# Side-chain replacements in a minibinder against a DUF177 protein

The target is a DUF177 domain-containing protein from Acidobacteriota.

Target sequence: MFLSVKEMELRKIRFDETLAPGQIDFSGEDLEQGSPLHATGTAELMPETDTEVRVRGSYTVEMVAQCDRCLARARFPLSASFDLFYQSVADLAAEDEVEIDPGEAEIGFYVGGGLELEDILREQVLLALPMQRVCSETCKGFCPVCGKNRNETACDCKTEGTDDRWGALRNLEI

Starting binder sequence: QSLEEIIENYRKSINLALELLQSIYKINRESGDPSEEFQEIMQSLKEQVIELLKLIRLSFYKAVKEWLRNQ

Here is the predicted structure of the unmutated complex.
């Protein structure tokens, strides 16, 4: 969906979009969109400029990837809100300086007549992915010796790669 | 340096930061379940990529303003 600045000159754009798997390019190995992505929100021109765009709303989606511990297929829901500001590259000459509080909003830039909603959502989802994509919080993982999924098969392999050297560091003077 | 080059460098820098994030996810996945300290390091690297994205945007803004001053 193209968020046209010309349309925003006439009225606030409201979006209530359902993006099927494949409409957003998540171009990652082993990362899939497992559900429709639902995105709702608004895009509008800021009152004091003709060119600064505010895009705000929320999304929900279920993502699918291999579990980072046991390599089995994992599903995990994502939902987040966003409140984003975009400046036109062509109009930067109209302002001497833009002051942005680091804790309020991130400023982006657009070139041409607007923004692609799918590109915005792609970045937001990639940033929101959990560091560990696990099938459950109690996932036992794979055995590094025999390669078996410990959730399905018990194994007695000894794993000497586990090391609590960091525990000793935590006991130092703090 | 042309404005087109500044815009292209910005786009490339954003894409490289997102590729770095994807590489951080891949490294964590391939390590399996090493330790809680390793997971904290990987999370810290992700947070640094988020800060890098902010710095790329600020650097782009400054580069465009400097280009405009030189016209």
């Amino acid at each position: 969906m193209f968020l046209s600045v010309k349309e925003m000159e006439l009225r606030k754009i409201r979006f209530d979009e359902t993006l099927a798997p494949g409409q957003i390019d998540f171009s990652g190995e082993d990362l899939e969109q497992g559900s429709p992505l639902h995105a709702t929100g608004t895009a509008e021109l800021m009152p004091e400029t003709d060119t600064e765009v505010r895009v705000r709303g929320s999304y929900t989606v279920e993502m699918v990837a291999q579990c980072d511990r046991c390599l089995a297929r994992a599903r995990f829901p994502l939902s987040a809100s966003f409140d984003l500001f975009y400046q036109s590259v062509a109009d930067l000459a109209a302002e001497d300086e833009v002051e942005i509080d680091p804790g309020e909003a991130e400023i982006g830039f657009y070139v041409g007549g607007g923004l692609e909603l799918e590109d915005i959502l792609r970045e937001q989802v990639l940033l929101a992915l959990p560091m560990q994509r696990v099938c459950s919080e109690t996932c036992k993982g794979f055995c590094p010796v025999c390669g078996k999924n410990r959730n399905e098969t018990a194994c007695d392999c000894k794993t000497e790669g586990t090391d609590d050297r960091w525990g000793a560091l935590r006991n130092l003077e703090i | 340096q042309s404005l087109e080059e500044i815009i292209e460098n910005y786009r490339k820098s954003i894409n490289l930061a997102l590729e770095l994030l994807q590489s951080i996810y891949k490294i964590n996945r391939e390590s399996g379940d090493p330790s809680e300290e390793f997971q904290e390091i990987m999370q810290s690297l992700k947070e640094q990529v988020i800060e890098l994205l902010k710095l790329i945007r600020l650097s782009f803004y400054k580069a465009v303003k400097e280009w405009l001053r030189n016209q």

Every structure and binding outcome described here comes from computational prediction rather than measurement.

## Trial 1: Q22E+Q39I

The binder bearing Q22E+Q39I is predicted to perform like the template, meaning the best design so far, which here is the starting sequence. On the binder's first helix, Gln22 only grazes the target, while Glu22 forms a salt bridge with target Arg122. On the second helix, Ile39 rests against target Gln132 just as Gln39 does. The added charge pair brings no evident net benefit, and neither replacement is kept.

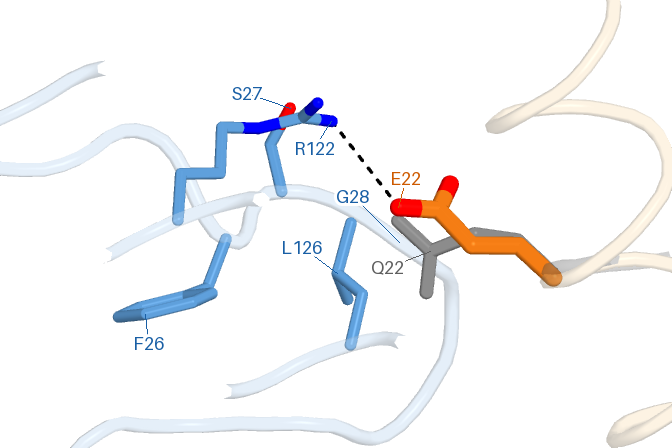
Q22E, with the old side chain in gray, the new one in orange, and target residues including Ser27, Arg122 and Leu126 in blue. Throughout, dashed lines are the polar contacts of just the one model drawn; the text goes by what most predictions agree on, which may be fewer bonds.

## Trial 2: Y25E

The binder with Y25E is expected to bind less avidly than the template. Tyr25, on the binder's first helix, hydrogen-bonds to the target backbone at Leu126 and Leu129 and lies against Leu129, Met131 and Arg133. Glu25 still touches Met131 and forms a salt bridge with Arg133, but loses the backbone bonds and the Leu129 packing. A short, charged side chain seems a poor substitute for a ring on this largely nonpolar patch, and Tyr25 stays.

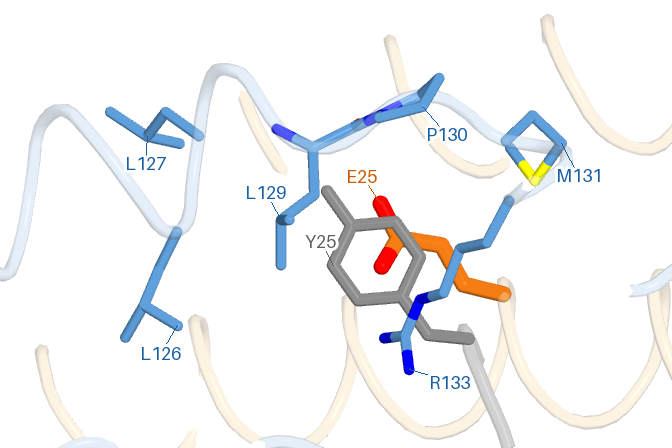
Y25E beside target Leu126, Leu129, Met131 and Arg133.

## Trial 3: L68F

With L68F, binding is expected to increase relative to the template. Near the end of the binder's second helix, Leu68 and Phe68 both sit against target Leu92 and Ala93, while far away binder Gln22 gains contact with target Glu29. The unchanged partners at position 68 do not explain the gain, though a broad aromatic ring may cover this hydrophobic surface more fully. L68F enters the template.

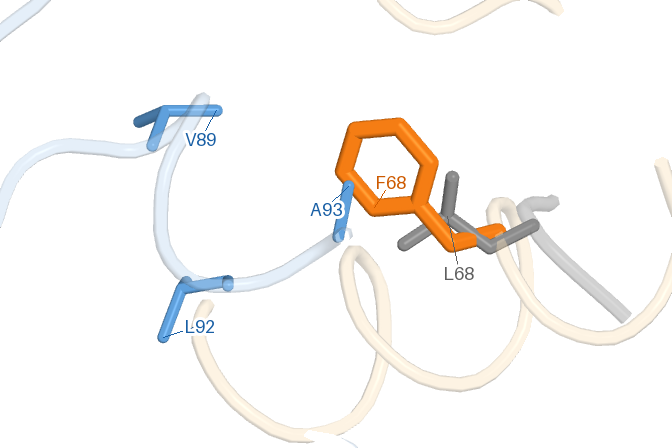
L68F beside target Val89, Leu92 and Ala93.

## Trial 4: Q22M+Y61R

Q22M+Y61R is predicted to make a tighter binder than the template. Binder Met22 gives up glutamine's hydrogen bond to target Glu29 and settles against target Leu31 and Leu126, natural partners for a flexible, nonpolar side chain.

On the binder's second helix, Tyr61 touches target Leu92, Ile100 and Phe109 and hydrogen-bonds to the Val98 backbone. Arg61 retains Leu92 and Phe109, and adds a hydrogen bond to target Gln87 and a salt bridge with Glu104. Its long stem and charged tip plausibly suit this boundary between hydrophobic and acidic surfaces. Either replacement could drive the gain, and both are carried forward.

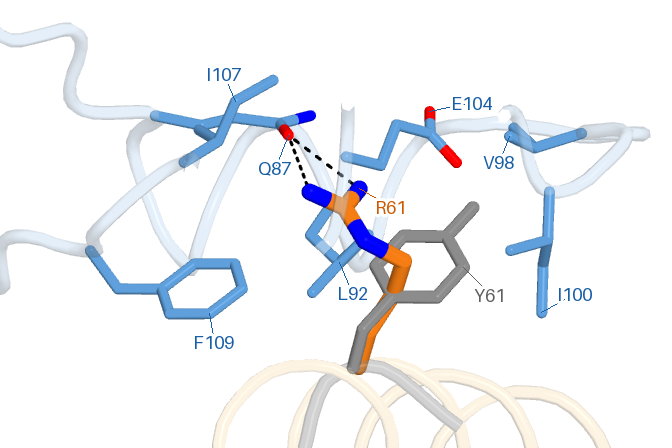
Y61R among target Gln87, Leu92, Val98, Ile100, Glu104 and Phe109.

## Trial 5: N15E+V64A

The binder bearing N15E+V64A is predicted to outperform the template. Asn15, on the binder's first helix, has no consistent partner, whereas Glu15 forms a salt bridge with target Arg122. On the second helix, Val64 leans on target Leu92, which the smaller Ala64 hardly reaches. Nearby, binder Phe68 picks up contact with Leu92, and binder Arg61 gains a salt bridge with target Glu95. The benefit may come from the new charge, from room for neighbors to settle, or from both. Both replacements join the template.

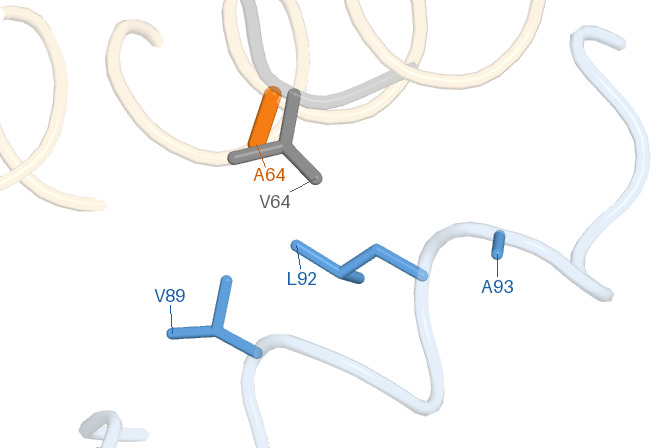
V64A beside target Val89, Leu92 and Ala93.

## Trial 6: S31Q+K54Y

The binder with S31Q+K54Y is expected to bind less avidly than the template. Binder Ser31, on the first helix, only brushes target Trp166, and Gln31 finds no lasting partner. On the second helix, Lys54 touches target Ala105 and forms a salt bridge with Glu106. Tyr54 touches both but cannot pair charges, and binder Arg57 loses its hydrogen bond to the Ala105 backbone. These polar losses are a plausible cause, although S31Q may contribute. The template is unchanged.

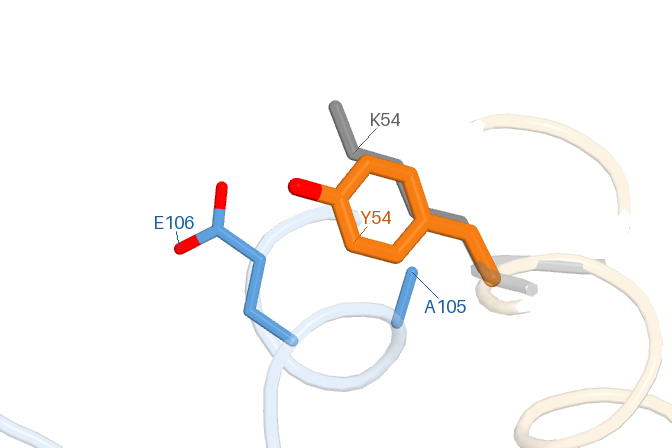
K54Y beside target Ala105 and Glu106.

## Trial 7: A64Y

With A64Y, binding is expected to decrease relative to the template. Where binder Ala64 scarcely meets the target, Tyr64 contacts Val89, Leu92 and Ala93 and hydrogen-bonds to the Val89 backbone. Other binder residues lose out, however: Phe68 parts from target Leu92, Leu58 from target Glu104, and Arg57 from the target backbone at Ala105. The large ring probably makes its own contacts at the expense of the whole helix's fit, so Ala64 stays.

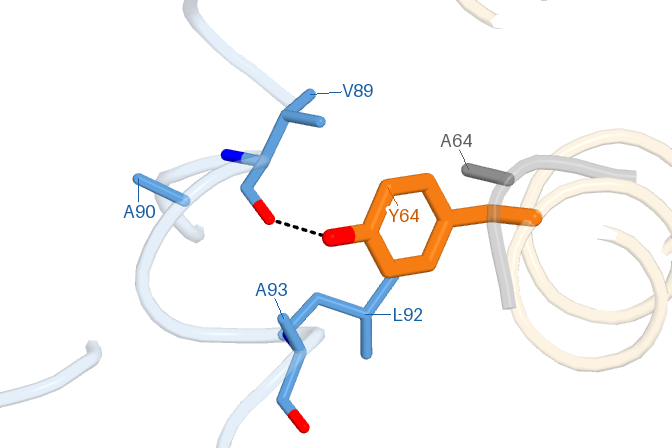
A64Y beside target Val89, Ala90, Leu92 and Ala93.

## Trial 8: R69K

R69K is predicted to make the binder neither tighter nor looser than the template. Arg69, near the binder's C-terminus, forms a salt bridge with target Glu97, while Lys69 merely skims target Val98. Meanwhile, binder Lys65 gains a hydrogen bond to the Glu97 backbone, and both it and binder Leu58 reach target Ile100. These contacts may compensate, or the salt bridge may be worth little. The template retains Arg69.

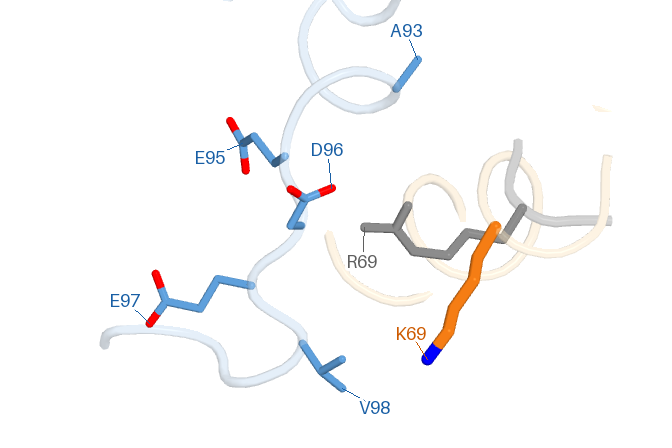
R69K near target Glu95, Asp96, Glu97 and Val98.

## Trial 9: R69H

The binder bearing R69H is predicted to perform on a par with the template. Binder His69, shorter than arginine and mostly uncharged, also gives up the salt bridge with target Glu97 and only grazes Val98. Binder Leu58 again reaches target Ile100, but Lys65 gains nothing this time. Together, the two replacements suggest that this salt bridge is dispensable. R69H is not adopted.

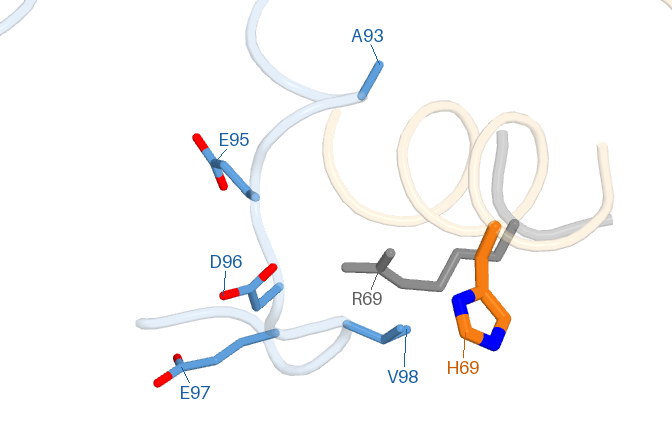
R69H near target Glu95, Asp96, Glu97 and Val98.

## Trial 10: Y25F+F68K

The binder with Y25F+F68K is expected to bind far less avidly than the template. Binder Phe25 still lies against target Leu129 and Met131, but has no hydroxyl to bond with the backbone of Leu126 and Leu129. In the current template, binder Phe68 covers target Val89, Leu92 and Ala93. Lys68 trades that packing for backbone hydrogen bonds to target Ala90 and Leu92 and a contact with Ala94. Both ends of the interface appear to suffer, though the trial cannot apportion the damage. Neither replacement is kept.

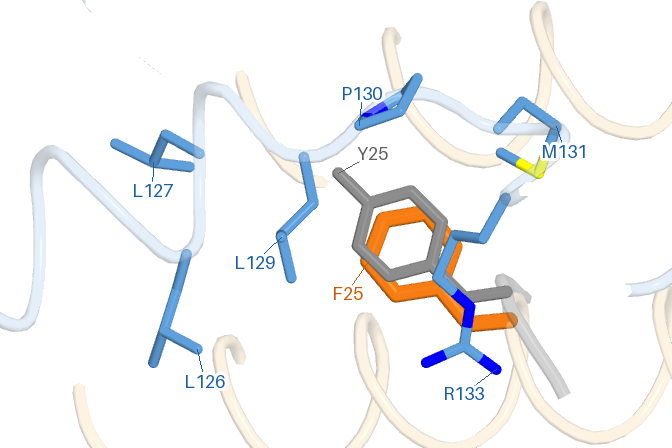
Y25F beside target Leu126, Leu129 and Met131.

## Trial 11: Q43E

With Q43E, binding is expected to stay level with the template. Gln43, on the binder's second helix, is only just within reach of target Met131, and Glu43 makes fuller contact with it. A carboxylate has little to gain from a nonpolar methionine and finds no positive partner on the target, which may be why the closer approach makes no clear difference. Gln43 remains.

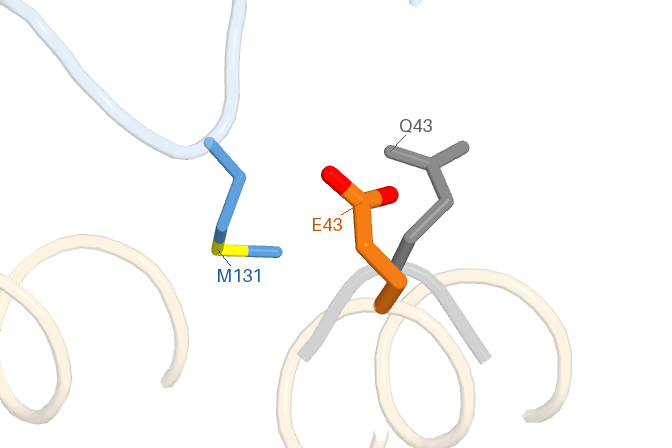
Q43E beside target Met131.

## Trial 12: F60Y

F60Y is predicted to make a looser binder than the template. Phe60, on the binder's second helix, nestles against target Val89 and Phe109, whereas Tyr60 holds no stable contact with the target. The side chains differ only by a hydroxyl, so this hydrophobic spot probably lacks either the room or a hydrogen-bonding partner for it. Binder Arg69 also shifts from target Glu97 to the Asp96 backbone. The template keeps Phe60.

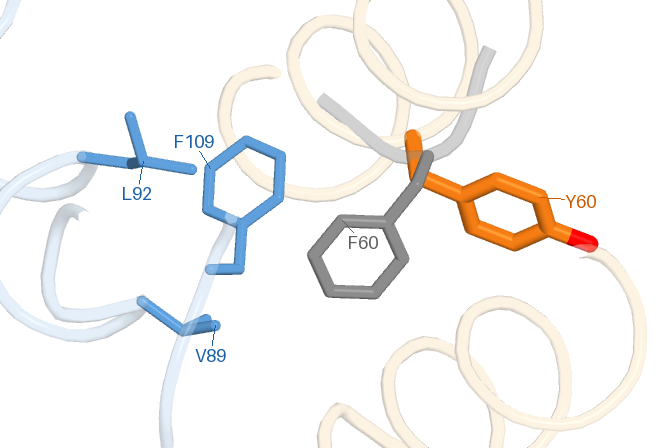
F60Y beside target Val89, Leu92 and Phe109.

## Trial 13: S31L+F68L

The binder bearing S31L+F68L is predicted to underperform the template. Binder position 31 stays peripheral, exchanging a glancing contact with target Trp166 for one with Arg165. Binder Leu68 holds on to target Leu92 and Ala93 but misses Val89, and binder Arg57 loses its bond to the target backbone at Ala105. Since trial 3 favors phenylalanine over leucine in isolation, F68L is the likelier cause. Both replacements are dropped.

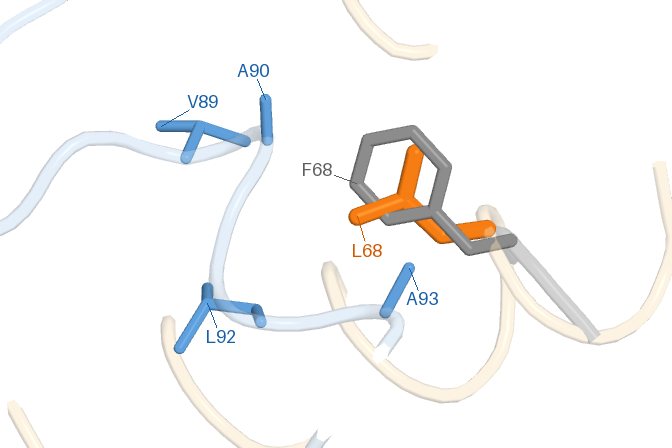
F68L beside target Val89, Ala90, Leu92 and Ala93.

## Trial 14: L58K+F60H

The binder with L58K+F60H is expected to bind less avidly than the template. On the binder's second helix, Leu58 rests on target Glu104 and Ala105, while Lys58 finds no steady partner despite the acidic residues nearby. Binder His60, smaller and more polar than phenylalanine, keeps target Phe109 but loses Val89. Binder Lys54 and Arg57 also let go of Ala105, and Arg61 loses its salt bridge with target Glu95. Either replacement could be unsettling the helix's packing, and neither is retained.

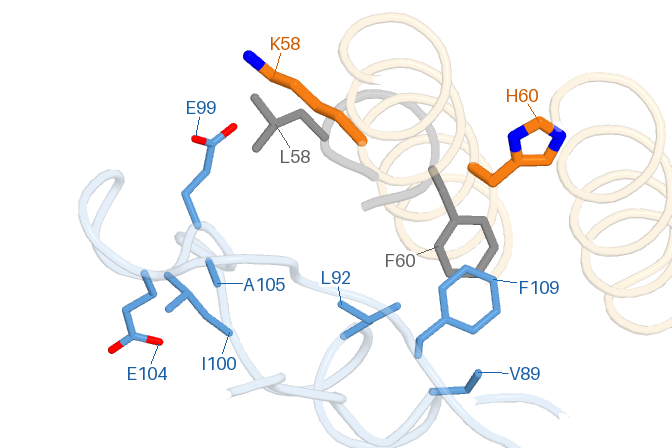
L58K+F60H near target Val89, Glu104, Ala105 and Phe109.

## Trial 15: Q39N+R61F

With Q39N+R61F, binding is expected to fall sharply relative to the template. Binder Asn39 hydrogen-bonds to target Gln132, which Gln39 simply rests against. Binder Phe61 finds nonpolar partners in target Leu92, Val98, Ile100 and Phe109, but forfeits arginine's hydrogen bond to Gln87 and its salt bridges with Glu95 and Glu104. Losing that network is the more plausible explanation and agrees with trial 4, although position 61 is never changed alone. The template stands.

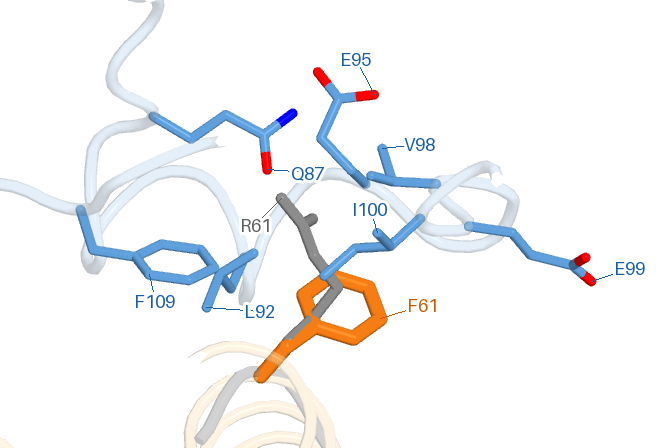
R61F among target Gln87, Leu92, Glu95, Val98, Ile100 and Phe109.

## The final design

The best design overall is the template from trial 5, which carries N15E+Q22M+Y61R+V64A+L68F. It is predicted to bind far better than the starting design, and its interface is modelled with confidence.

Final binder sequence: QSLEEIIENYRKSIELALELLMSIYKINRESGDPSEEFQEIMQSLKEQVIELLKLIRLSFRKAAKEWFRNQ

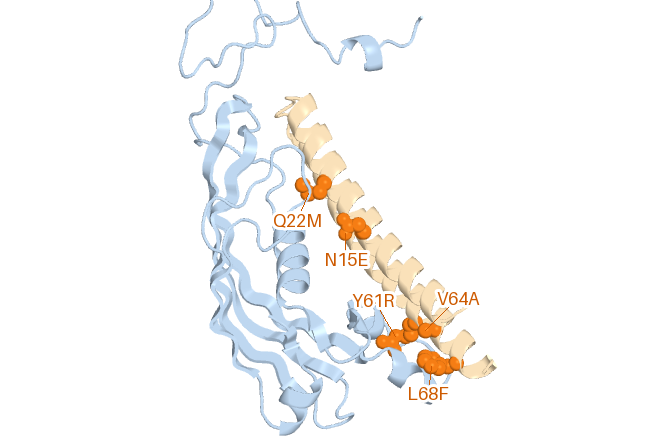
The whole final complex, with the target in pale blue, the binder in pale orange, and side chains that differ from the start as orange spheres.

## What this target wants from a binder

The predictions favor a binder that holds two regions. At the target stretch from Leu126 to Met131, they favor tyrosine at binder position 25, with a ring for packing and a hydroxyl for the backbone. Binder Asn28 and Lys46 also bond to this backbone, though neither is varied. At the surface formed by target Val89, Leu92, Ala93 and Phe109, they favor phenylalanine at binder positions 60 and 68, with a small residue at 64 between them.

With support only from paired replacements, the predictions also favor complementary charges: binder Arg61 facing target Glu95 and Glu104, binder Lys54 facing target Glu106, and binder Glu15 facing target Arg122. The same caveat applies to the binder's nonpolar Met22 and Leu58. Binder positions 43 and 69 tolerate the replacements tried.

The changes to avoid, by these predictions, are giving up Tyr25's backbone bonds, adding polarity at 60, crowding 64 with a large ring, putting a smaller or charged side chain at 68, and trading the positive charges at 54 and 61 for aromatic rings.